Designing a nanobody against a nuclear transport factor 2 family protein

The target was a nuclear transport factor 2 family protein from Cohaesibacter, possibly a single domain of it, with this sequence: MTNTVPIAVLRYFAARSPQAVVNCFSDDGTAMDEGNMYHGKAEILQWREAASKIQFEEEILSSRQDGSQTIVSCRLTGDFKGSPVNLDFCFELDGDQVSRLEIA

Its binding site combined the N-terminal segment, nearby helices and loops, and a strand. The binder was a 120-residue nanobody that started as: QVQLVETGGGLVQAGGSLRLSCAASGNIDNINIMGWFRQAPGKQRELVAAILNYGIFIYADSVKGRFTISRDNTKGSVYLQMNSLKPEDTAVYYCAAEERLSSGGYKTYWGRGTQVTVSS

Folding the sequences together gives this model.
């Protein structure tokens, strides 16, 4: 199905604490943000704890499927250099968990 | 335990409008996703629109500009206003909610669905 967004992806955007974000990922899951790779739940937690020091809001602009990836385009607005910015969140899933997230 | 009840489906001509309602009851304190999915015959269930905790909205691209999801926090209800309906919107529409469990896991609840039929 080219137009479906899995609940696992919605769960990521609904998460409001670093631990809630970590709980969206598989044990071996990865996230890439700002050119940095975070592998496994401990590194993903460190990433999200650092990110939580910056206040920002997310607006979902669109979503699509591209092969096995779910791509969600977002506008981020906040107290950071380059705000506002449009970024793509590219999700790969393993069952009901995120196995890979790439933000660019 | 959460119960979801959909209302508002029916038959409408193309270009028409319908408003779907979903009432959530039970222990709703930890519901962080509520939304609408639809399933046409022979197709997989697909997202239509959802409200995520803290007021983040998502829409399927096929319904953007035509459908609006909203929530009445005082009643625990979620709504889908469907305008400019097309025959391809014909499907069973399901209300869905996801509870975050104290264990760190998740539970998804579904309503029974309401039929929307759009005639040309």
């Amino acid at each position: 199905m080219t137009n479906t967004v899995p609940i696992a992806v919605l769960r990521y955007f609904a998460a409001r604490s670093p631990q809630a974000v970590v709980n969206c990922f598989s044990d071996d899951g990865t996230a890439m943000d700002e050119g940095n790779m975070y592998h496994g739940k401990a590194e993903i937690l460190q990433w999200r704890e650092a990110a939580s020091k910056i206040q920002f809001e997310e607006e979902i602009l669109s979503s699509r499927q591209d092969g096995s990836q779910t791509i969600v385009s977002c506008r981020l607005t906040g107290d950071f250099k380059g705000s506002p910015v449009n970024l793509d969140f590219c999700f790969e899933l393993d069952g009901d968990q995120v196995s890979r997230l790439e933000i660019a | 335990q959460v119960q979801l009840v959909e209302t508002g489906g029916g038959l409408v001509q193309a270009g028409g409008s319908l408003r779907l309602s979903c009432a959530a009851s039970g222990n709703i304190d930890n519901i962080n996703i509520m939304g609408w999915f639809r399933q046409a015959p022979g197709k997989q269930r697909e997202l239509v629109a959802a409200i995520l905790n803290y007021g983040i909205f998502i829409y399927a691209d096929s319904v953007k500009g035509r459908f609006t999801i909203s929530r009445d926090n005082t009643k625990g209800s979620v709504y889908l206003q469907m305008n400019s309906l097309k025959p391809e919107d014909t499907a069973v529409y399901y209300c869905a909610a996801e509870e975050r469990l104290s264990s760190g896991g998740y539970k998804t609840y579904w309503g029974r669905g309401t039929q929307v039929t759009v005639s040309s």

Numbering ran sequentially along each chain, without an antibody scheme. The target site included helical I7, L10, R11, F13 and A14, loop residues T4, V5 and R16, and strand residues I60 to S63. All structures and effects of edits came from computer prediction, not measurement. Each trial edited the best binder so far, called the baseline.

Trial 1 made I33N/L52V/I58D/Y59F. Binder I33 had rested on target L10, R11 and A14, binder L52 on target F13 and A14, and binder I58 on target V5, L10 and I60, while binder Y59 grazed target S63. With these edits in place, predicted engagement was far worse than for the baseline. No reliable pose emerged. Placing polar groups against a hydrophobic patch was a plausible cause, though no edit was isolated.

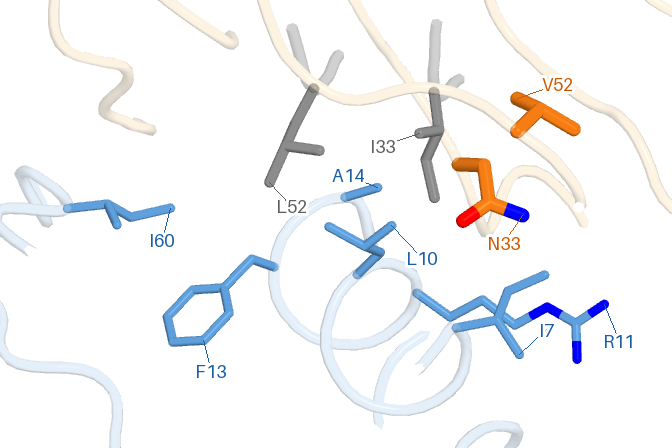
Binder edits I33N/L52V, with old side chains gray and new ones orange, near target L10, R11, F13 and A14 in blue. Throughout, dashed lines are the polar contacts of just the one model drawn; the description keeps to bonds found in a majority of the models.

Trial 2 made I33V/L52M/N53L/Y54E. It changed two of the same packing residues, along with binder N53, which brushed target A14 and R16, and binder Y54, which lay against that arginine. Carrying these edits, the binder was expected to attach far less firmly. Its placement was uncertain, leaving no contacts to explain the loss.

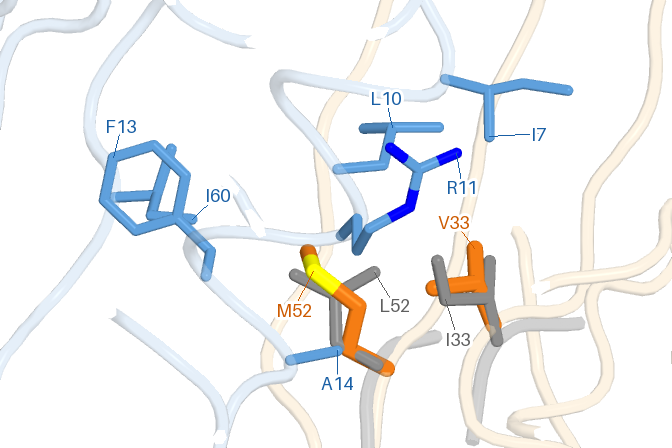
Binder edits L52M/I33V near target L10, R11, F13 and A14.

Trial 3 made A50W in CDR2, where the alanine had only just reached target L10. According to the prediction, A50W likely diminished binding greatly. The complex had no dependable arrangement, perhaps because an indole could not fit where a methyl group had sat.

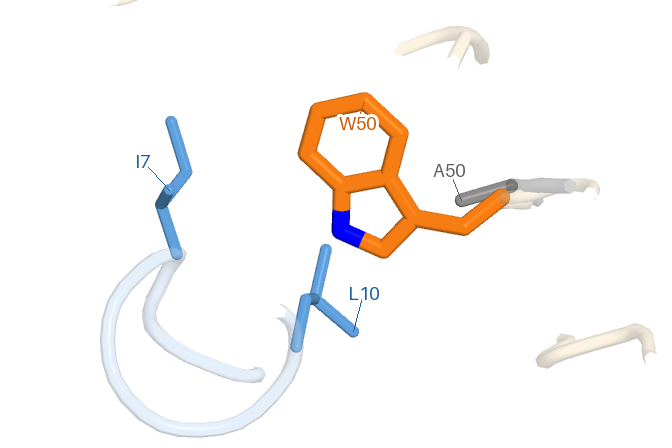
Binder edit A50W, laid onto the earlier pose, near target I7 and L10.

Trial 4 made L52P/Y59L/G104A/Y106K. Binder L52 had covered target F13 and A14, and binder Y106 target R11; binder Y59 and G104 skimmed target S63 and N23, respectively. Modelling suggested far poorer binding, with no settled pose. Proline may have distorted CDR2, or lysine may have been repelled by target R11.

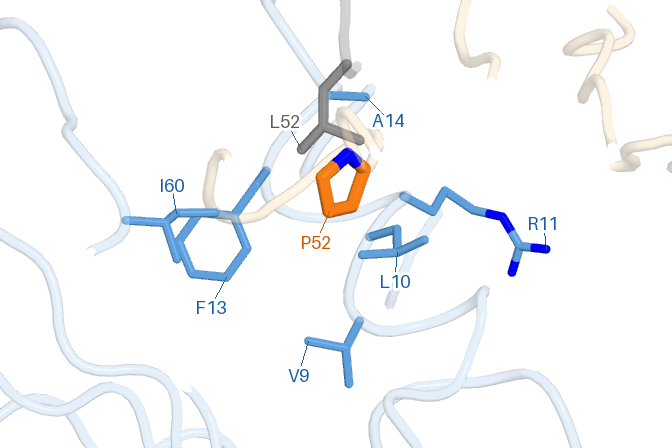
Binder edit L52P, laid onto the earlier pose, near target L10, F13 and A14.

Trial 5 made I33Y in CDR1, replacing the isoleucine that touched target L10, R11 and A14. This made for a better predicted binder and became the baseline. The tyrosine kept target L10 and A14 but not R11. The backbone of binder N32 gained a hydrogen bond to target R16, and binder N53 gained bonds to the backbone of target F13 and A15. Meanwhile binder F37 and W110 left target I7, and binder Y54 left target R16. The benefit seemingly came from a shifted fit that favored hydrogen bonding nearby.

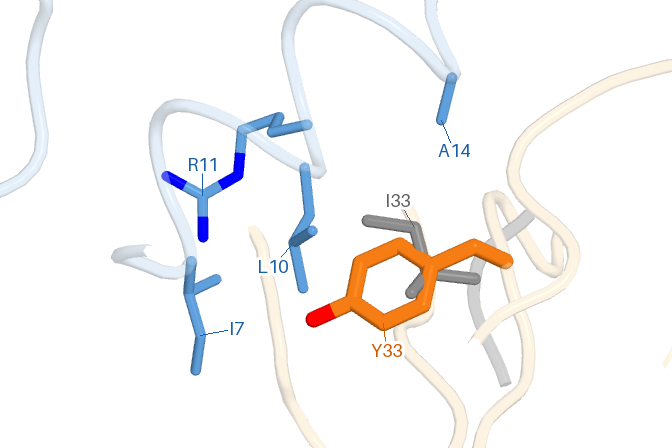
Binder edit I33Y near target I7, L10, R11 and A14.

Trial 6 made Y33S/L52V/I56K/Y106F. Binder Y33 and L52 had shared target L10 and A14, the leucine also reaching target F13; binder I56 met target I60, and binder Y106 target R11. The predicted effect was much weaker binding, and the nanobody could not be placed reliably. Trimming neighboring side chains while adding a charge may have undermined the hydrophobic packing.

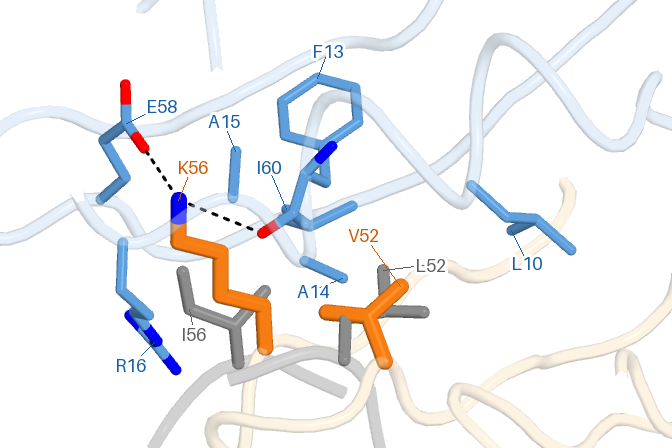
Binder edits L52V/I56K near target L10, F13, A14 and I60.

Trial 7 made I31W/N32V/I58W/E98Y. Target R16 had been grazed by binder I31 and hydrogen-bonded by the backbone of binder N32. Binder I58 sat on target V5, L10 and I60, and binder E98 formed a salt bridge with target R11. With these edits, modelled engagement fell far below the baseline, without a trustworthy pose. Crowding and loss of the salt bridge were both possible causes.

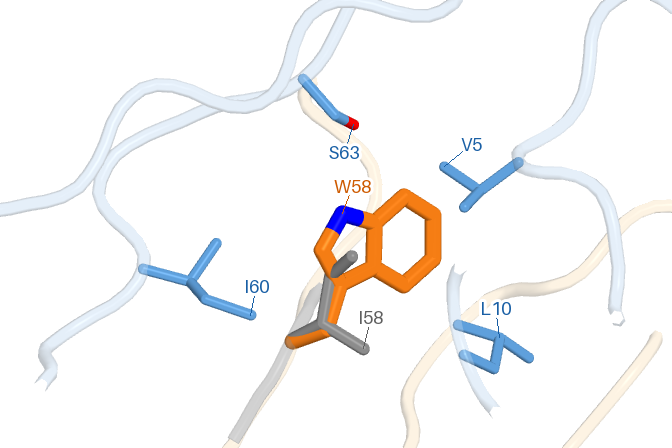
Binder edit I58W, laid onto the earlier pose, near target V5, L10 and I60.

Trial 8 made Y33M/L52Y/N53D/I58L. Binder Y33, L52 and I58 had surrounded target L10, while binder N53 hydrogen-bonded to target R16 and the backbone of target F13, A14 and A15. So edited, the binder was predicted to attach far less firmly, and its position was unresolved. Aspartate lacks the hydrogen-bond donor of asparagine, but the packing changes could equally have been responsible.

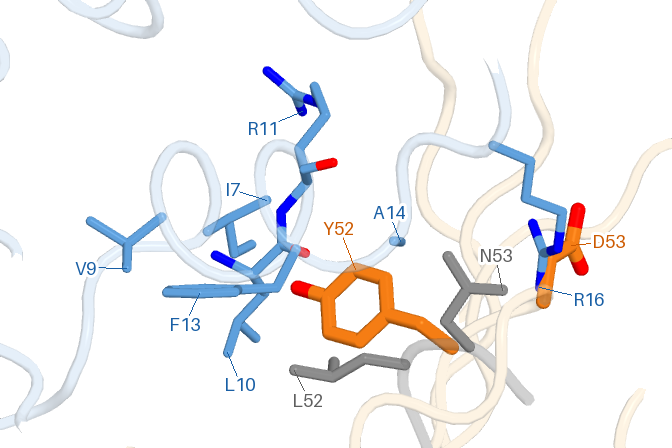
Binder edits N53D/L52Y, laid onto the earlier pose, near target L10, F13, A14 and R16.

Trial 9 made Y106F, removing the hydroxyl from a CDR3 ring that lay against target R11. By the model's account, this likely diminished binding. The phenylalanine kept target R11 and added target N23, and binder W110 returned to target I7. These contacts did not explain the decline.

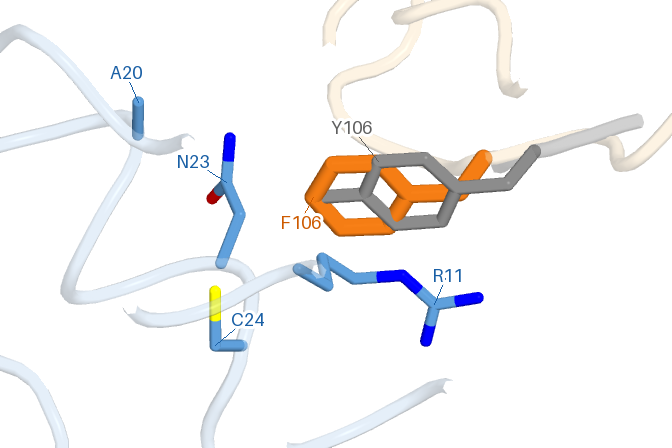
Binder edit Y106F near target R11, N23 and C24.

Trial 10 made Y106S, replacing the same tyrosine on target R11 with a small polar residue. The calculation suggested far poorer binding and gave no secure pose. Since phenylalanine had cost less, the ring probably supplied a useful surface for the arginine to lie against.

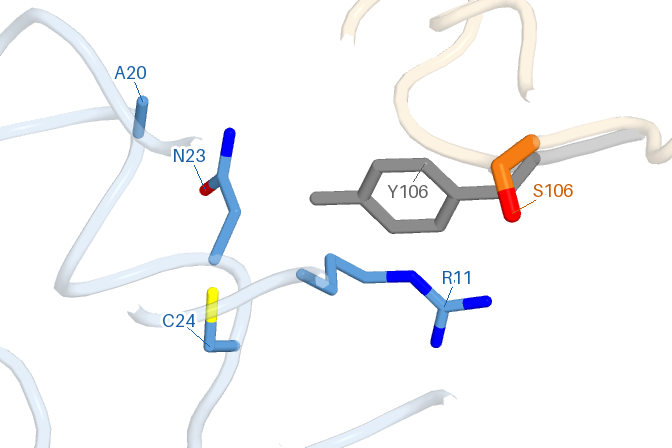
Binder edit Y106S, laid onto the earlier pose, near target R11, N23 and C24.

Trial 11 made N53E/E98T/Y106F. Binder N53 had hydrogen-bonded along target F13 to R16, while binder E98 and Y106 held target R11. The combination made for a far worse predicted binder, with no clear docking position. Disrupted hydrogen bonds and a missing salt bridge may have added to the cost of Y106F.

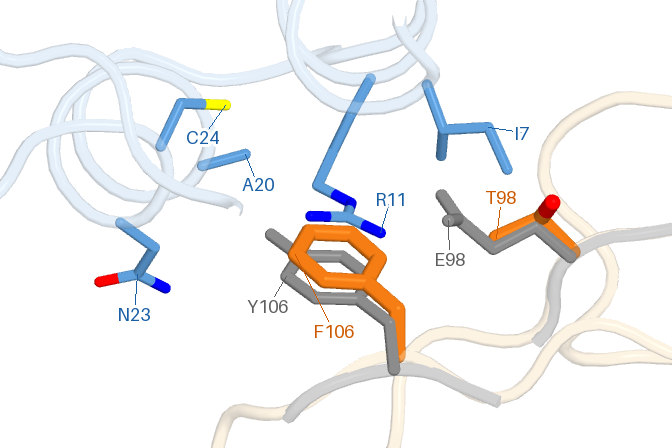
Binder edits Y106F/E98T, laid onto the earlier pose, near target I7, R11 and N23.

Trial 12 made Y54N/E98D/Y106F/T108E. Binder Y54 and T108 had no consistent target contact in the baseline; binder E98 paired with target R11, and binder Y106 leaned on it. The predicted effect was stronger binding, and all four edits joined I33Y in the baseline. Binder D98 and E108 both formed salt bridges with target R11, binder F106 stayed against it, and binder N54 hydrogen-bonded to the backbone of target F13. Binder Y33 and F37 picked up target I7, although some contacts went, including the bond from binder N32 to target R16. The new polar interactions plausibly outweighed Y106F, which had been unfavorable alone.

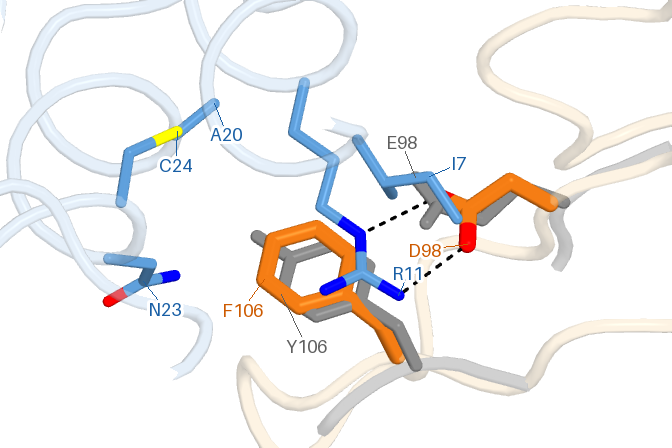
Binder edits Y106F/E98D near target I7, R11 and N23.

Trial 13 made A50G/D98N/G104Y/F106Y. Binder A50 and G104 had lightly touched target L10 and N23, respectively, while binder D98 and F106 engaged target R11. With these edits in place, computed engagement was far worse than for the baseline. No convincing pose remained. Neutralizing the aspartate was one possible cause, and bulk at binder position 104 another.

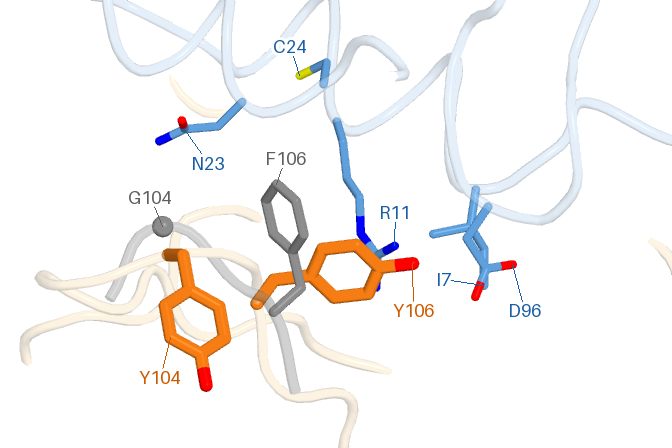
Binder edits G104Y/F106Y, laid onto the earlier pose, near target R11, N23 and C24.

Trial 14 made F106H, exchanging the ring beside target R11. Carrying it, the binder was expected to attach less firmly. Histidine still touched that arginine, so the contacts offered no explanation, though a smaller, more polar ring may have packed less well.

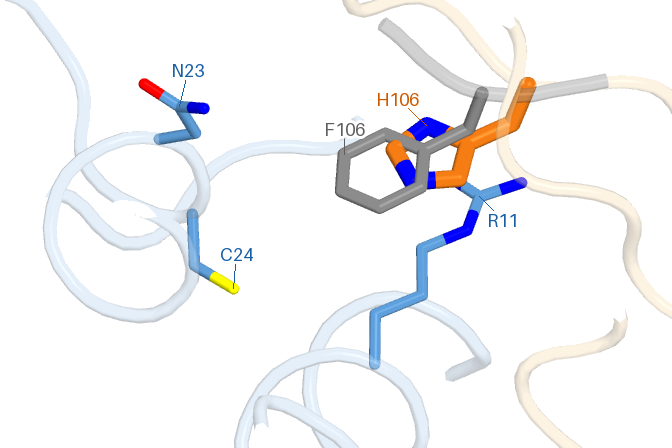
Binder edit F106H near target R11, N23 and C24.

Trial 15 made Y33V/N53S/I58V. Binder Y33 had rested on target I7 and L10, binder N53 now only brushed target A14 and R16, and binder I58 met target V5, L10 and I60. From the prediction, these edits likely enhanced binding, and they entered the baseline. Both valines kept target L10, and binder V58 also kept target I60. The backbones of binder S53 and R45 hydrogen-bonded to target R16 and T4, respectively; binder N54 gained target A14, and binder D98 target I7. Smaller side chains may together have let the surfaces settle more closely.

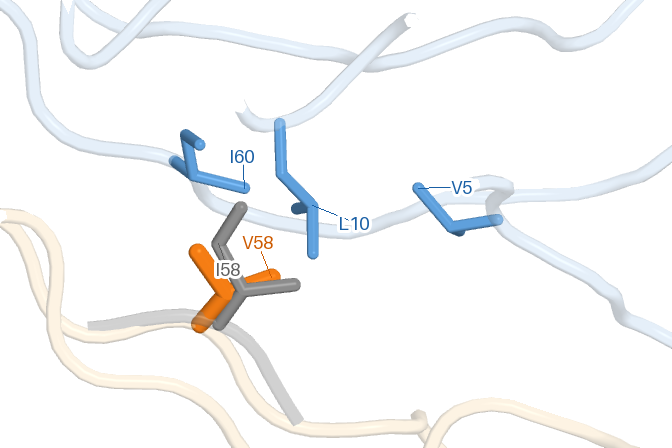
Binder edit I58V near target V5, L10 and I60.

Trial 16 made N32H/N54L/F106W. Binder N32 had skimmed target A14, binder N54 bonded to the backbone of target F13 and touched target A14 and R16, and binder F106 lay on target R11, N23 and C24. Modelling suggested far poorer binding, with no credible pose. A leucine side chain could not keep the hydrogen bond, and tryptophan may have been too large.

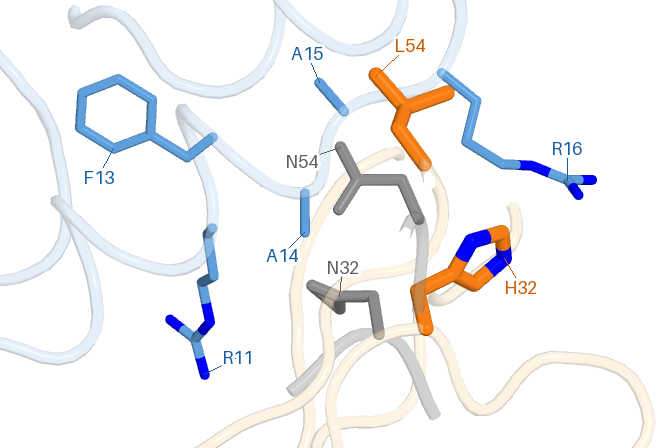
Binder edits N54L/N32H near target F13, A14 and R16.

The best design came from trial 15 and was predicted to bind far better than the start. It carried I33V/N53S/Y54N/I58V/E98D/Y106F/T108E, giving this sequence: QVQLVETGGGLVQAGGSLRLSCAASGNIDNINVMGWFRQAPGKQRELVAAILSNGIFVYADSVKGRFTISRDNTKGSVYLQMNSLKPEDTAVYYCAADERLSSGGFKEYWGRGTQVTVSS

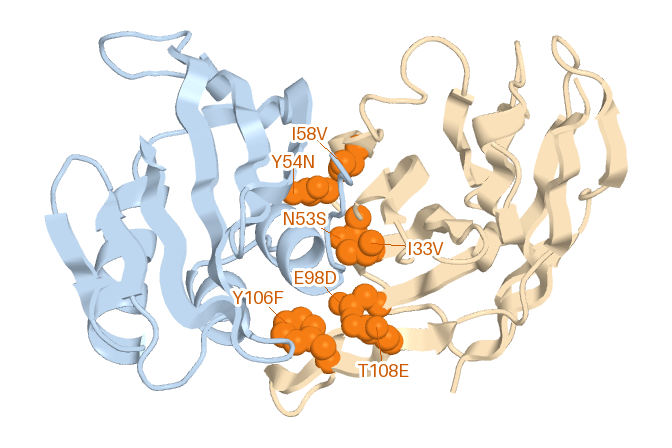
The final complex, with the target pale blue, the binder pale orange and side chains that differ from the start as orange spheres.

The predictions favored a hydrophobic binder face, made of V33, L47, L52, I56 and V58, over target V5, L10, F13, A14 and I60, with binder F37 and W110 covering target I7. Around target R11 they favored acidic side chains at binder positions 98 and 108 and a six-membered aromatic ring at 106, where tyrosine beat phenylalanine in their only direct comparison. Beside target F13 to R16, they favored small polar residues at binder positions 53 and 54, with hydrogen bonds involving backbone atoms.

The clearest things to avoid in the binder were tryptophan at position 50 and serine or histidine at 106, each tested alone. Designs that put charges into the hydrophobic face or removed the acid at binder position 98 were also predicted to fare badly, although those edits always came with others.